# Mutating a minibinder against a Blastopirellula protein

The target is a carboxypeptidase regulatory-like domain-containing protein from Blastopirellula, and the binder is a 92-residue minibinder.

Target sequence: MLLCAAVIVGLGAGCAGRNSNYPELAEVTGAVTVNGKPVENVSIMFDPESGGHASHGLTDAAGKFRLKYTGSTHGAELGPHKVTFIYGDADGPADVLPRKYADQTSSMNAEVTQEGPNEFTFDLKGK

Starting binder: LKIKEFVLEFKPDKEDGKLYYKAEVEVSIEDDDNPNNYVPVQVDFIYDPKTDEYTLTKLIILAGKGKDLIKYVKENKKEITEEVIKLIKKLQ

Computed backbone of the complex, before any changes:
Amino acid sequence: MLLCAAVIVGLGAGCAGRNSNYPELAEVTGAVTVNGKPVENVSIMFDPESGGHASHGLTDAAGKFRLKYTGSTHGAELGPHKVTFIYGDADGPADVLPRKYADQTSSMNAEVTQEGPNEFTFDLKGK
Amino acid sequence: LKIKEFVLEFKPDKEDGKLYYKAEVEVSIEDDDNPNNYVPVQVDFIYDPKTDEYTLTKLIILAGKGKDLIKYVKENKKEITEEVIKLIKKLQ
Repeated sequence: MLLCAAVIVGLGAGCAGRNSNYPELAEVTGAVTVNGKPVENVSIMFDPESGGHASHGLTDAAGKFRLKYTGSTHGAELGPHKVTFIYGDADGPADVLPRKYADQTSSMNAEVTQEGPNEFTFDLKGK
Repeated sequence: LKIKEFVLEFKPDKEDGKLYYKAEVEVSIEDDDNPNNYVPVQVDFIYDPKTDEYTLTKLIILAGKGKDLIKYVKENKKEITEEVIKLIKKLQ
């Protein structure tokens, strides 16, 4: 039987990263596939075109993700976002993502709305 | 190199009849010259309390803003790992 103990030390607890109002956020979820197949450990970044604070997520074994804004706060700012992708496992295989997405010469777009649903499916096609 | 978020979690684990801990650390690496550029990274270790040694098990790039900074993180995993271990030891 494995016992889990979480210790959040003082520097981590104090590093929320802001002293101002949170902008309005909405929950964002979705899935990433590469040529139609779900892929784990794909890092997704939603970068608001307004210039605000980006949100990021990491796909699970089913290729599903949920965006995180800061610390334990989930969601993304409202409005249009530029969406980019990284294969996050630094020790994993090369060539998991098609080159144009891996090199970030291609990106996608998403609009986050208050009304939702903000559920996005991204299929990264190519070689 | 800046560390903004630090979450340290010890999980007891059994290996070869001994208890070991897993340390899971999330750090954000920033560029001092371009403060809007950052790379959040998850770094996982096995910690052996008998030897006080951390062994890297996984490094995950969680996101990234700044092409040069992302490349730096990918190319300097050993240096980043050593800095994270140093920080953990200061907090113990």

The site spans target strands bearing Ser43, Met45, Asp47, His56, Leu58 and Ile86, and loops bearing Lys68, Gly88 to Asp91, Asp103 and Gln104. The binder's fifth strand lies along it, making backbone hydrogen bonds to target Ser43, Gly88 and Ala90. All mutations are in the binder. Structures and effects on binding alike come from computational prediction, with nothing measured.

## Lys74Leu

The predicted effect of Lys74Leu is negative. On the binder's helix, lysine only grazes target Ile86, whereas leucine rests against target Ala90 and the binder shifts. A new hydrophobic contact would normally look attractive, so the contacts alone do not explain the loss.

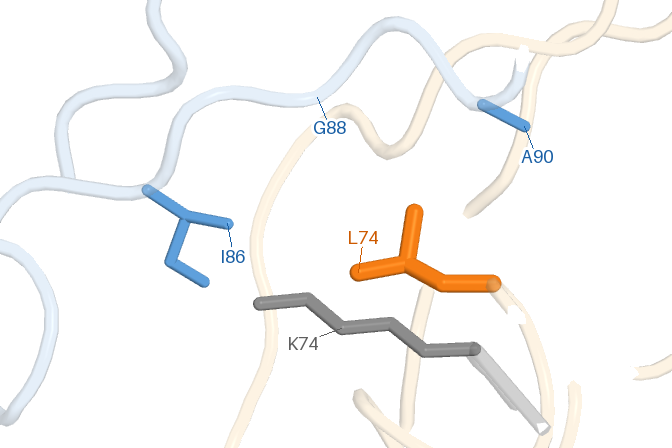
Lys74Leu, with the old side chain gray, the new one orange, and target Ile86, Gly88 and Ala90 blue. Only one of the repeated predictions is pictured each time, with dashes for its possible hydrogen bonds; the description keeps to bonds found in a majority of the models.

## Asp13Phe + Ile60Val

Asp13Phe + Ile60Val is predicted to bind more weakly. Binder position 13 makes no lasting contact either way. On the fifth strand, valine keeps isoleucine's contacts with target Leu58 and Gly88 but loses Asp89. The shorter side chain may fill this surface less well, though neither mutation is tested alone.

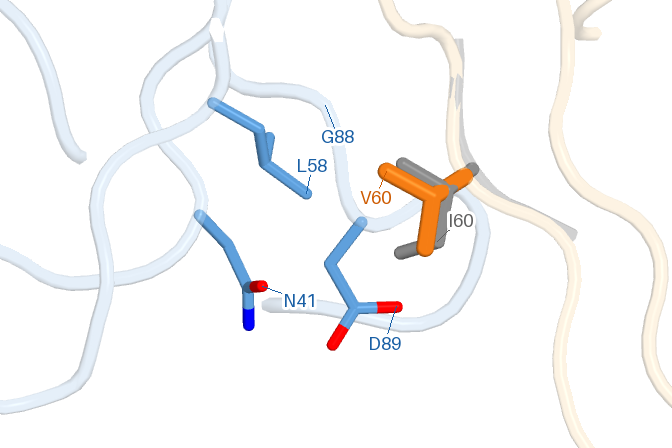
Ile60Val beside target Asn41, Leu58, Gly88 and Asp89.

## Leu59Asn

With Leu59Asn, the modelled interaction gets weaker. The backbone hydrogen bond to target Ala90 survives, but the packing against it goes. As the binder moves, target Lys68 trades its salt bridge from binder Glu26 to Glu24. A polar amide is probably a poorer partner than leucine for alanine's methyl group.

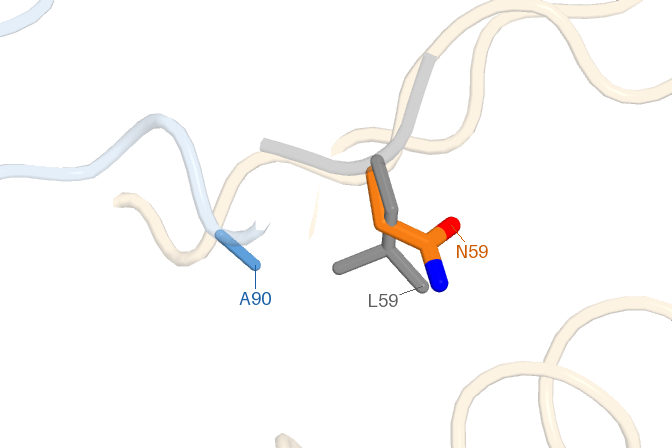
Leu59Asn beside target Ala90.

## Glu5Gln

Glu5Gln leaves predicted binding about the same. This binder loop residue brushes target Gly71 before, and Thr70 and Gly71 afterward in a shifted pose. Its charge seems to matter little.

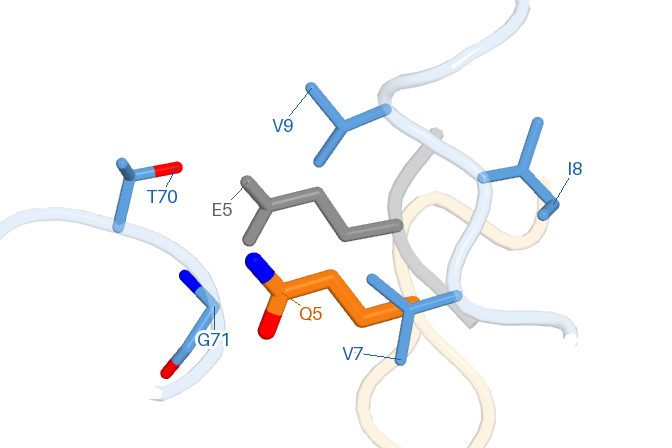
Glu5Gln near target Val7, Ile8, Val9, Thr70 and Gly71, with the old binder overlaid on the new pose.

## Phe10Trp + Asp13His + Glu26Gly + Tyr38His

The predicted effect of Phe10Trp + Asp13His + Glu26Gly + Tyr38His is roughly neutral. The binder loses Phe10's backbone hydrogen bond to target Ala5, Glu26's salt bridge to target Lys68, and Tyr38's light touch on target Met45 and Ala54. None of the new residues holds a contact. However, the binder resettles with its Glu24 taking over the salt bridge and its Lys74 against target Ala90, which may compensate.

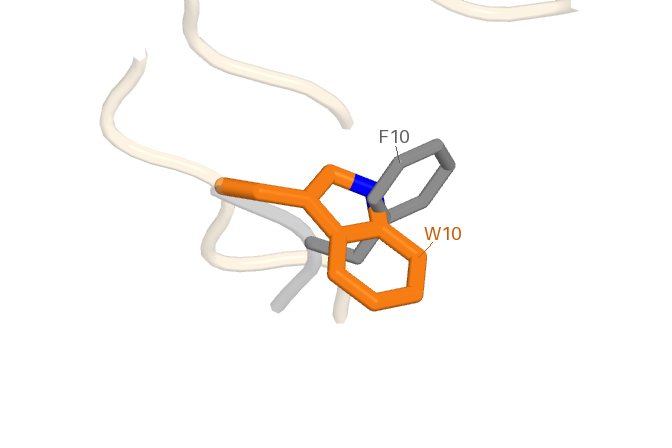
Phe10Trp, with the old binder overlaid on the new pose and no target residue near enough to draw.

## Glu9Asp + Lys11Arg + Ile60Val + Ile61Val

Glu9Asp + Lys11Arg + Ile60Val + Ile61Val is predicted to bind worse, so the starting binder remains the running best. Binder positions 9 and 11 have little or no contact to lose, and Val60 keeps its partners this time. Val61 retains the backbone hydrogen bonds to target Ser43 and Gly88 but no longer reaches target Ile86, while binder Leu59 loses its packing against target Ala90. Thinner hydrophobic packing along the strand is a plausible cause.

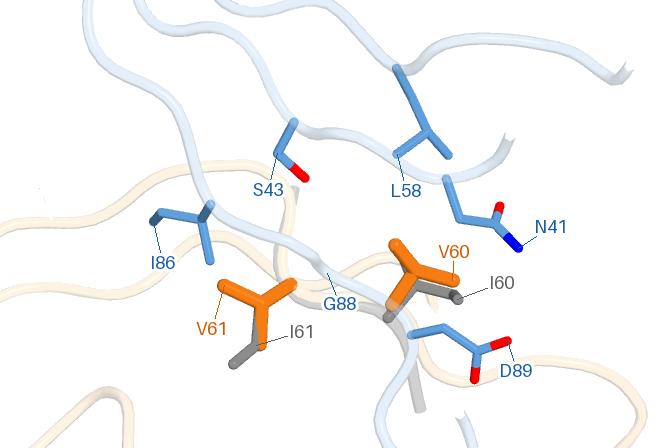
Ile60Val + Ile61Val among target Asn41, Ser43, Leu58, Ile86, Gly88 and Asp89.

## Lys58Gln + Ile70Lys

Lys58Gln + Ile70Lys is predicted to bind more tightly and becomes the running best. Binder Lys58 only skims target Asn41, whereas glutamine hydrogen-bonds to target Asp89. On the helix, Ile70 grazes target Ile86 and Gln104, whereas lysine lies against target Ala90 and hydrogen-bonds to the backbone of Gly92. Lysine can do both because its long nonpolar stem ends in an amine.

The binder also shifts so that its Glu24 engages target His56 and replaces binder Glu26 at target Lys68. Either mutation, or both, could be responsible for the gain.

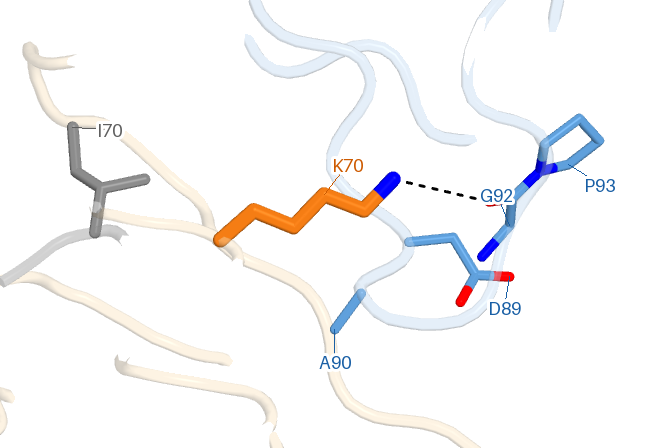
Ile70Lys near target Asp89, Ala90, Gly92 and Pro93, with the old binder overlaid on the new pose.

## Lys65Leu

The modelled interaction gets weaker with Lys65Leu. Lysine, on the fifth strand, lies against target Met45 and forms a salt bridge with Asp47. Leucine gives up both for contact with target Gln104, and the binder's second strand loses contacts as the pose changes. This suggests that a positive charge suits the acidic spot.

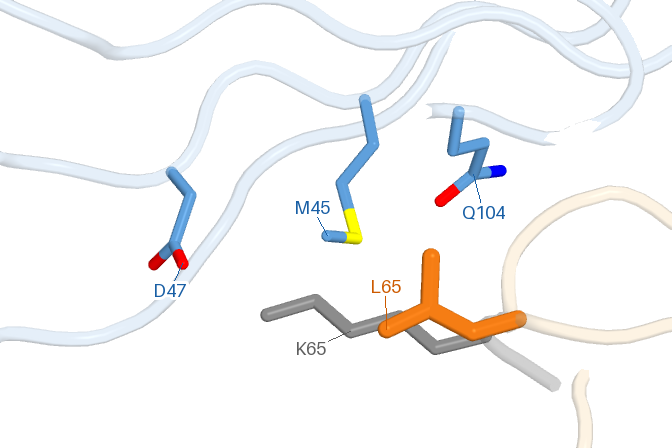
Lys65Leu with target Met45, Asp47 and Gln104.

## Glu24Val + Leu59Ala + Leu62Ile

Glu24Val + Leu59Ala + Leu62Ile is predicted to bind far worse. The binder cannot be placed reliably, so only the old contacts offer clues. Its Glu24 pairs with target His56 and Lys68, its Leu59 covers target Ala90, and its Leu62 sits against target His56 and Leu58. Valine cannot make glutamate's polar bonds, and disturbing all these patches together may be too much.

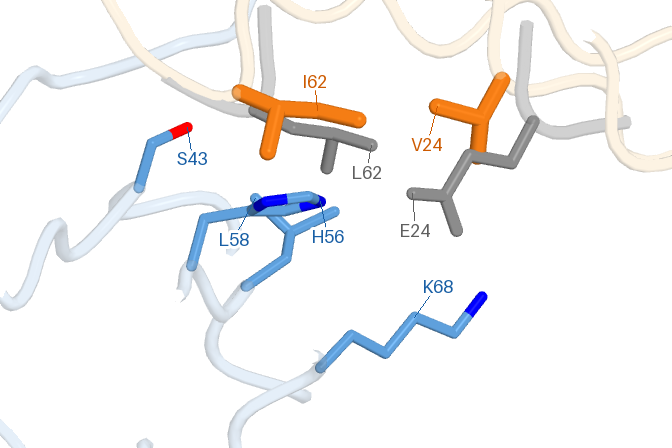
Leu62Ile and Glu24Val with target Ser43, His56, Leu58 and Lys68.

## Phe6Tyr

Predicted binding is essentially unchanged by Phe6Tyr, which is not kept. Phenylalanine has packing and a backbone hydrogen bond with target Val9, while tyrosine only brushes Val9 and Gly10. Nearby contacts with target Cys4, Ala5 and Val7 also vanish, suggesting that the target's N-terminal stretch contributes little.

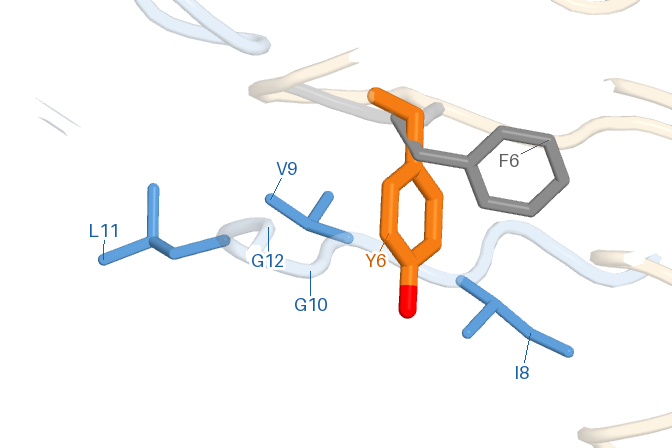
Phe6Tyr alongside target Ile8 to Gly12.

## Pro40Val

Pro40Val has a positive predicted effect and joins the running best. Contact between this fourth-strand position and target His56 actually becomes lighter. Elsewhere, binder Ile3 meets target Leu11, while binder Lys11 and Gln58 let go of target Cys4 and Asp89, respectively. These contacts do not explain the gain. Valine may simply suit a strand better than proline, which lacks a backbone amide hydrogen.

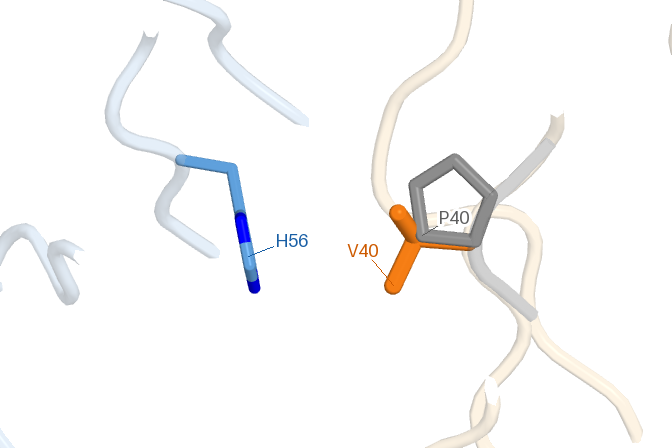
Pro40Val beside target His56.

## Leu1Met + Phe6Leu

With Leu1Met + Phe6Leu, the modelled interaction holds about steady and the running best stands. Binder position 1 stays off the target. Leu6 gives up phenylalanine's hold on target Val9 and only skims Ile8 and Val7, again suggesting a dispensable contact.

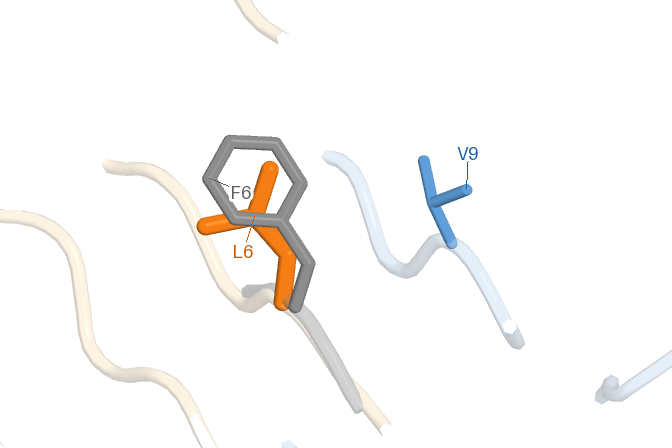
Phe6Leu beside target Val9.

## Val7Ile + Leu59Ala + Leu62Ile + Lys77Leu

Val7Ile + Leu59Ala + Leu62Ile + Lys77Leu is predicted to bind more weakly. Binder Ile7 keeps target Gly71 but loses Ile8, and binder Ile62 keeps its packing while taking over Ile61's backbone bond to target Ser43. The likelier costs are Ala59, which no longer packs against target Ala90, and Leu77, which cannot form lysine's salt bridge to target Asp91. Binder Glu24 also loses its hydrogen bond to target His56. These effects cannot be separated.

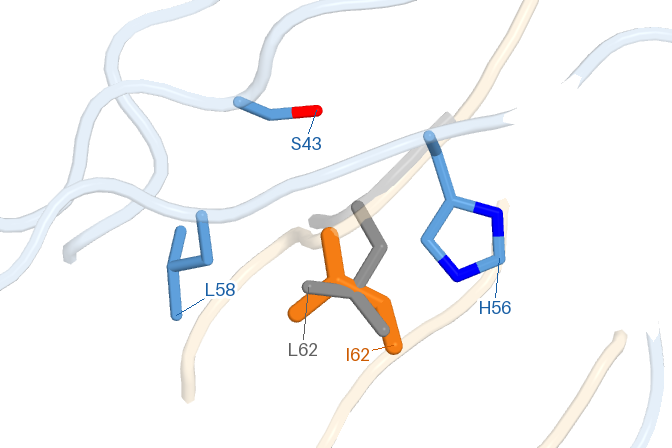
Leu62Ile with target Ser43, His56 and Leu58.

## Glu24Val + Ala63Glu + Lys77Ala

The predicted effect of Glu24Val + Ala63Glu + Lys77Ala is strongly negative, and no trustworthy arrangement of the complex emerges. The design removes the salt-bridge partners of target Lys68 and Asp91, and puts a larger, charged residue where binder Ala63 sits against target His56. Both designs containing Glu24Val fail to settle on the target, which casts suspicion on that mutation without isolating it.

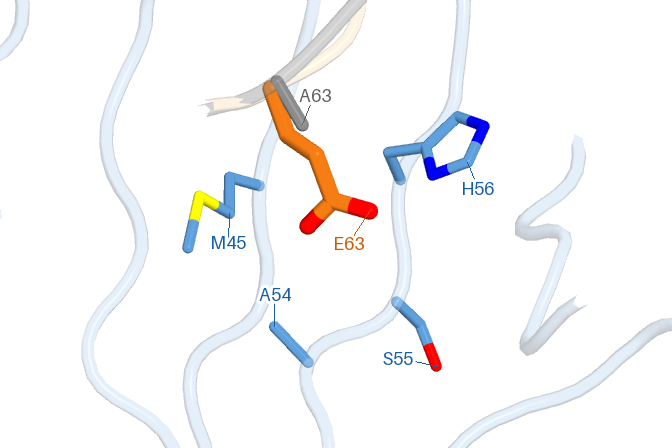
Ala63Glu near target Met45, Ala54, Ser55 and His56, with the variant overlaid on the earlier design's pose.

## Glu5Trp + Tyr38Ser

The modelled interaction gets much weaker with Glu5Trp + Tyr38Ser. Binder Glu5 lightly touches the target around Val9 and Gly71, as Tyr38 does at target Met45 and Ala54, and neither replacement keeps a contact. The binder shifts, losing packing against target Leu11 and hydrogen bonds to target Val7 and His56. The slight direct contacts hardly explain so large a drop. Since glutamine at 5 and histidine at 38 appear in neutral designs, added bulk at 5 or a missing ring at 38 may be at fault.

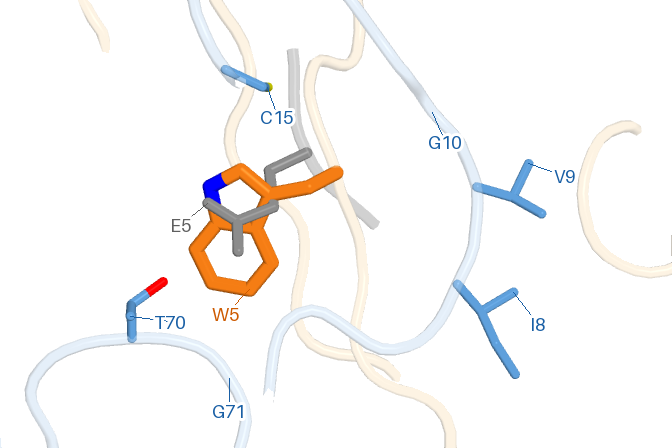
Glu5Trp near target Ile8, Val9, Gly10, Cys15, Thr70 and Gly71.

## Leu69Ala

Leu69Ala is predicted to bind worse. This binder loop leucine just reaches target Ile86 and Gln104, and alanine does not. Neighboring binder Lys70 also loses its hold on target Ala90 and Gly92, so leucine may help position the start of the helix.

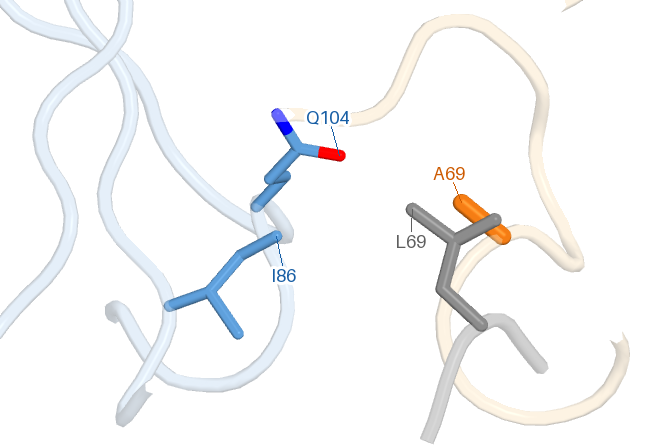
Leu69Ala near target Ile86 and Gln104.

## Leu1Met + Phe6Leu + Gly64Asn

Leu1Met + Phe6Leu + Gly64Asn is predicted to bind better, and all three mutations are carried forward. Binder Met1 and Leu6 make no lasting contact, and that pair alone is neutral on the same background, which points to Gly64Asn.

Asparagine keeps glycine's backbone hydrogen bond to target Gln104. Binder Lys65 gains a hydrogen bond to the backbone of target Gly52, and binder Gln58 regains target Asp89. Against that, binder Lys70 leaves target Ala90 and Gly92, and binder Asp68 approaches the like-charged target Asp103. Replacing a flexible glycine may steady the strand enough to outweigh these costs.

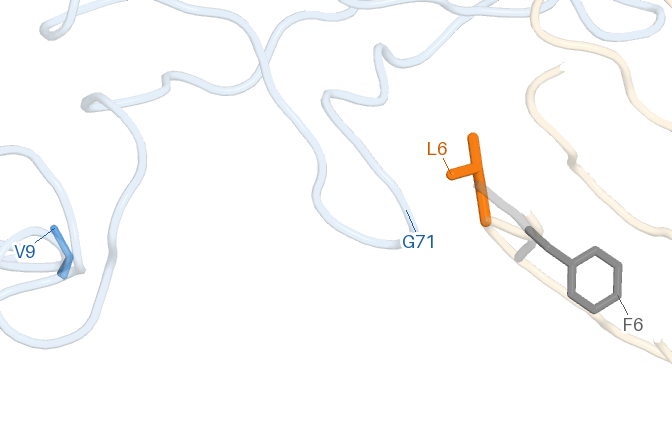
Phe6Leu near target Val9 and Gly71.

## Val25Phe + Glu26Lys + Asp44Asn + Leu59Phe

With Val25Phe + Glu26Lys + Asp44Asn + Leu59Phe, the modelled interaction gets stronger, giving a new running best. Binder positions 25 and 44 hold no target contact before or after. Lys26 hydrogen-bonds to target His53, where glutamate has no partner. Phe59 preserves both the backbone bond and the packing with target Ala90, while binder Lys74 moves off that residue as the pose adjusts. The new hydrogen bond and the broad aromatic face may both help, but no single mutation can be credited.

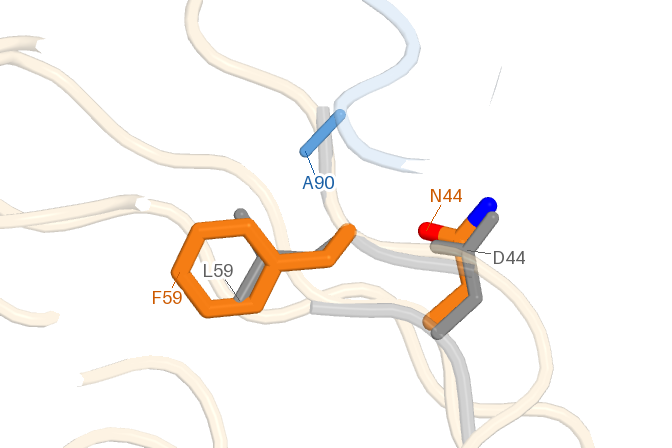
Leu59Phe and Asp44Asn, with target Ala90.

## The overall best design

The best design carries Leu1Met + Phe6Leu + Val25Phe + Glu26Lys + Pro40Val + Asp44Asn + Lys58Gln + Leu59Phe + Gly64Asn + Ile70Lys. It is predicted to bind far more tightly than the start, with a confidently modelled interface.

Final sequence: MKIKELVLEFKPDKEDGKLYYKAEFKVSIEDDDNPNNYVVVQVNFIYDPKTDEYTLTQFIILANKGKDLKKYVKENKKEITEEVIKLIKKLQ

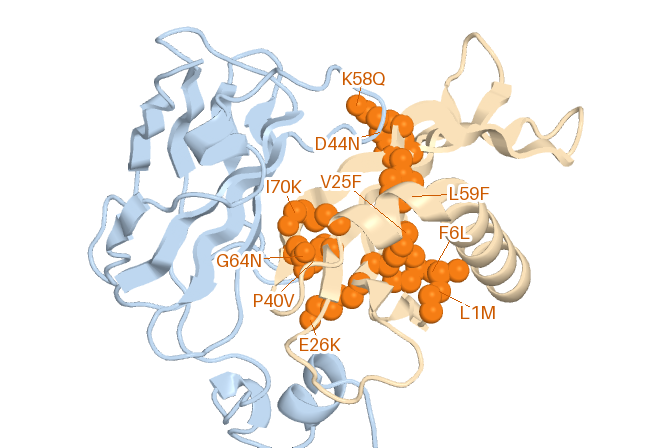
The whole final complex, with the target pale blue, the binder pale orange, and side chains that differ from the start as orange spheres.

## What this target wants from a binder

The predictions favor a fifth strand that combines backbone hydrogen bonds with substantial hydrophobic side chains. That means leucine or phenylalanine at binder position 59 against target Ala90, isoleucines at 60 and 61 by target Leu58, Gly88 and Ser43, and leucine at 62 against target His56 and Leu58. They also prefer valine to proline at binder position 40, and asparagine to glycine at 64.

Around this core, the favored design has complementary polar partners. Binder Glu24 meets target Lys68 and His56, binder Lys65 meets target Asp47, and binder Lys77 meets target Asp91. Binder Lys70 ends up against target Ile86, bonding to Asp103 and Gln104. Binder Gln58 and Lys26 add hydrogen bonds to target Asp89 and His53, respectively. Of these polar positions, only 65 is tested alone.

The predictions disfavor asparagine at binder position 59, leucine at 65 or 74, and alanine at 69. Combinations that shorten 59, 60 or 61, strip the charge from 24 or 77, or pair Glu5Trp with Tyr38Ser also fare poorly. Contacts with the target's N-terminal stretch can often be given up at little predicted cost.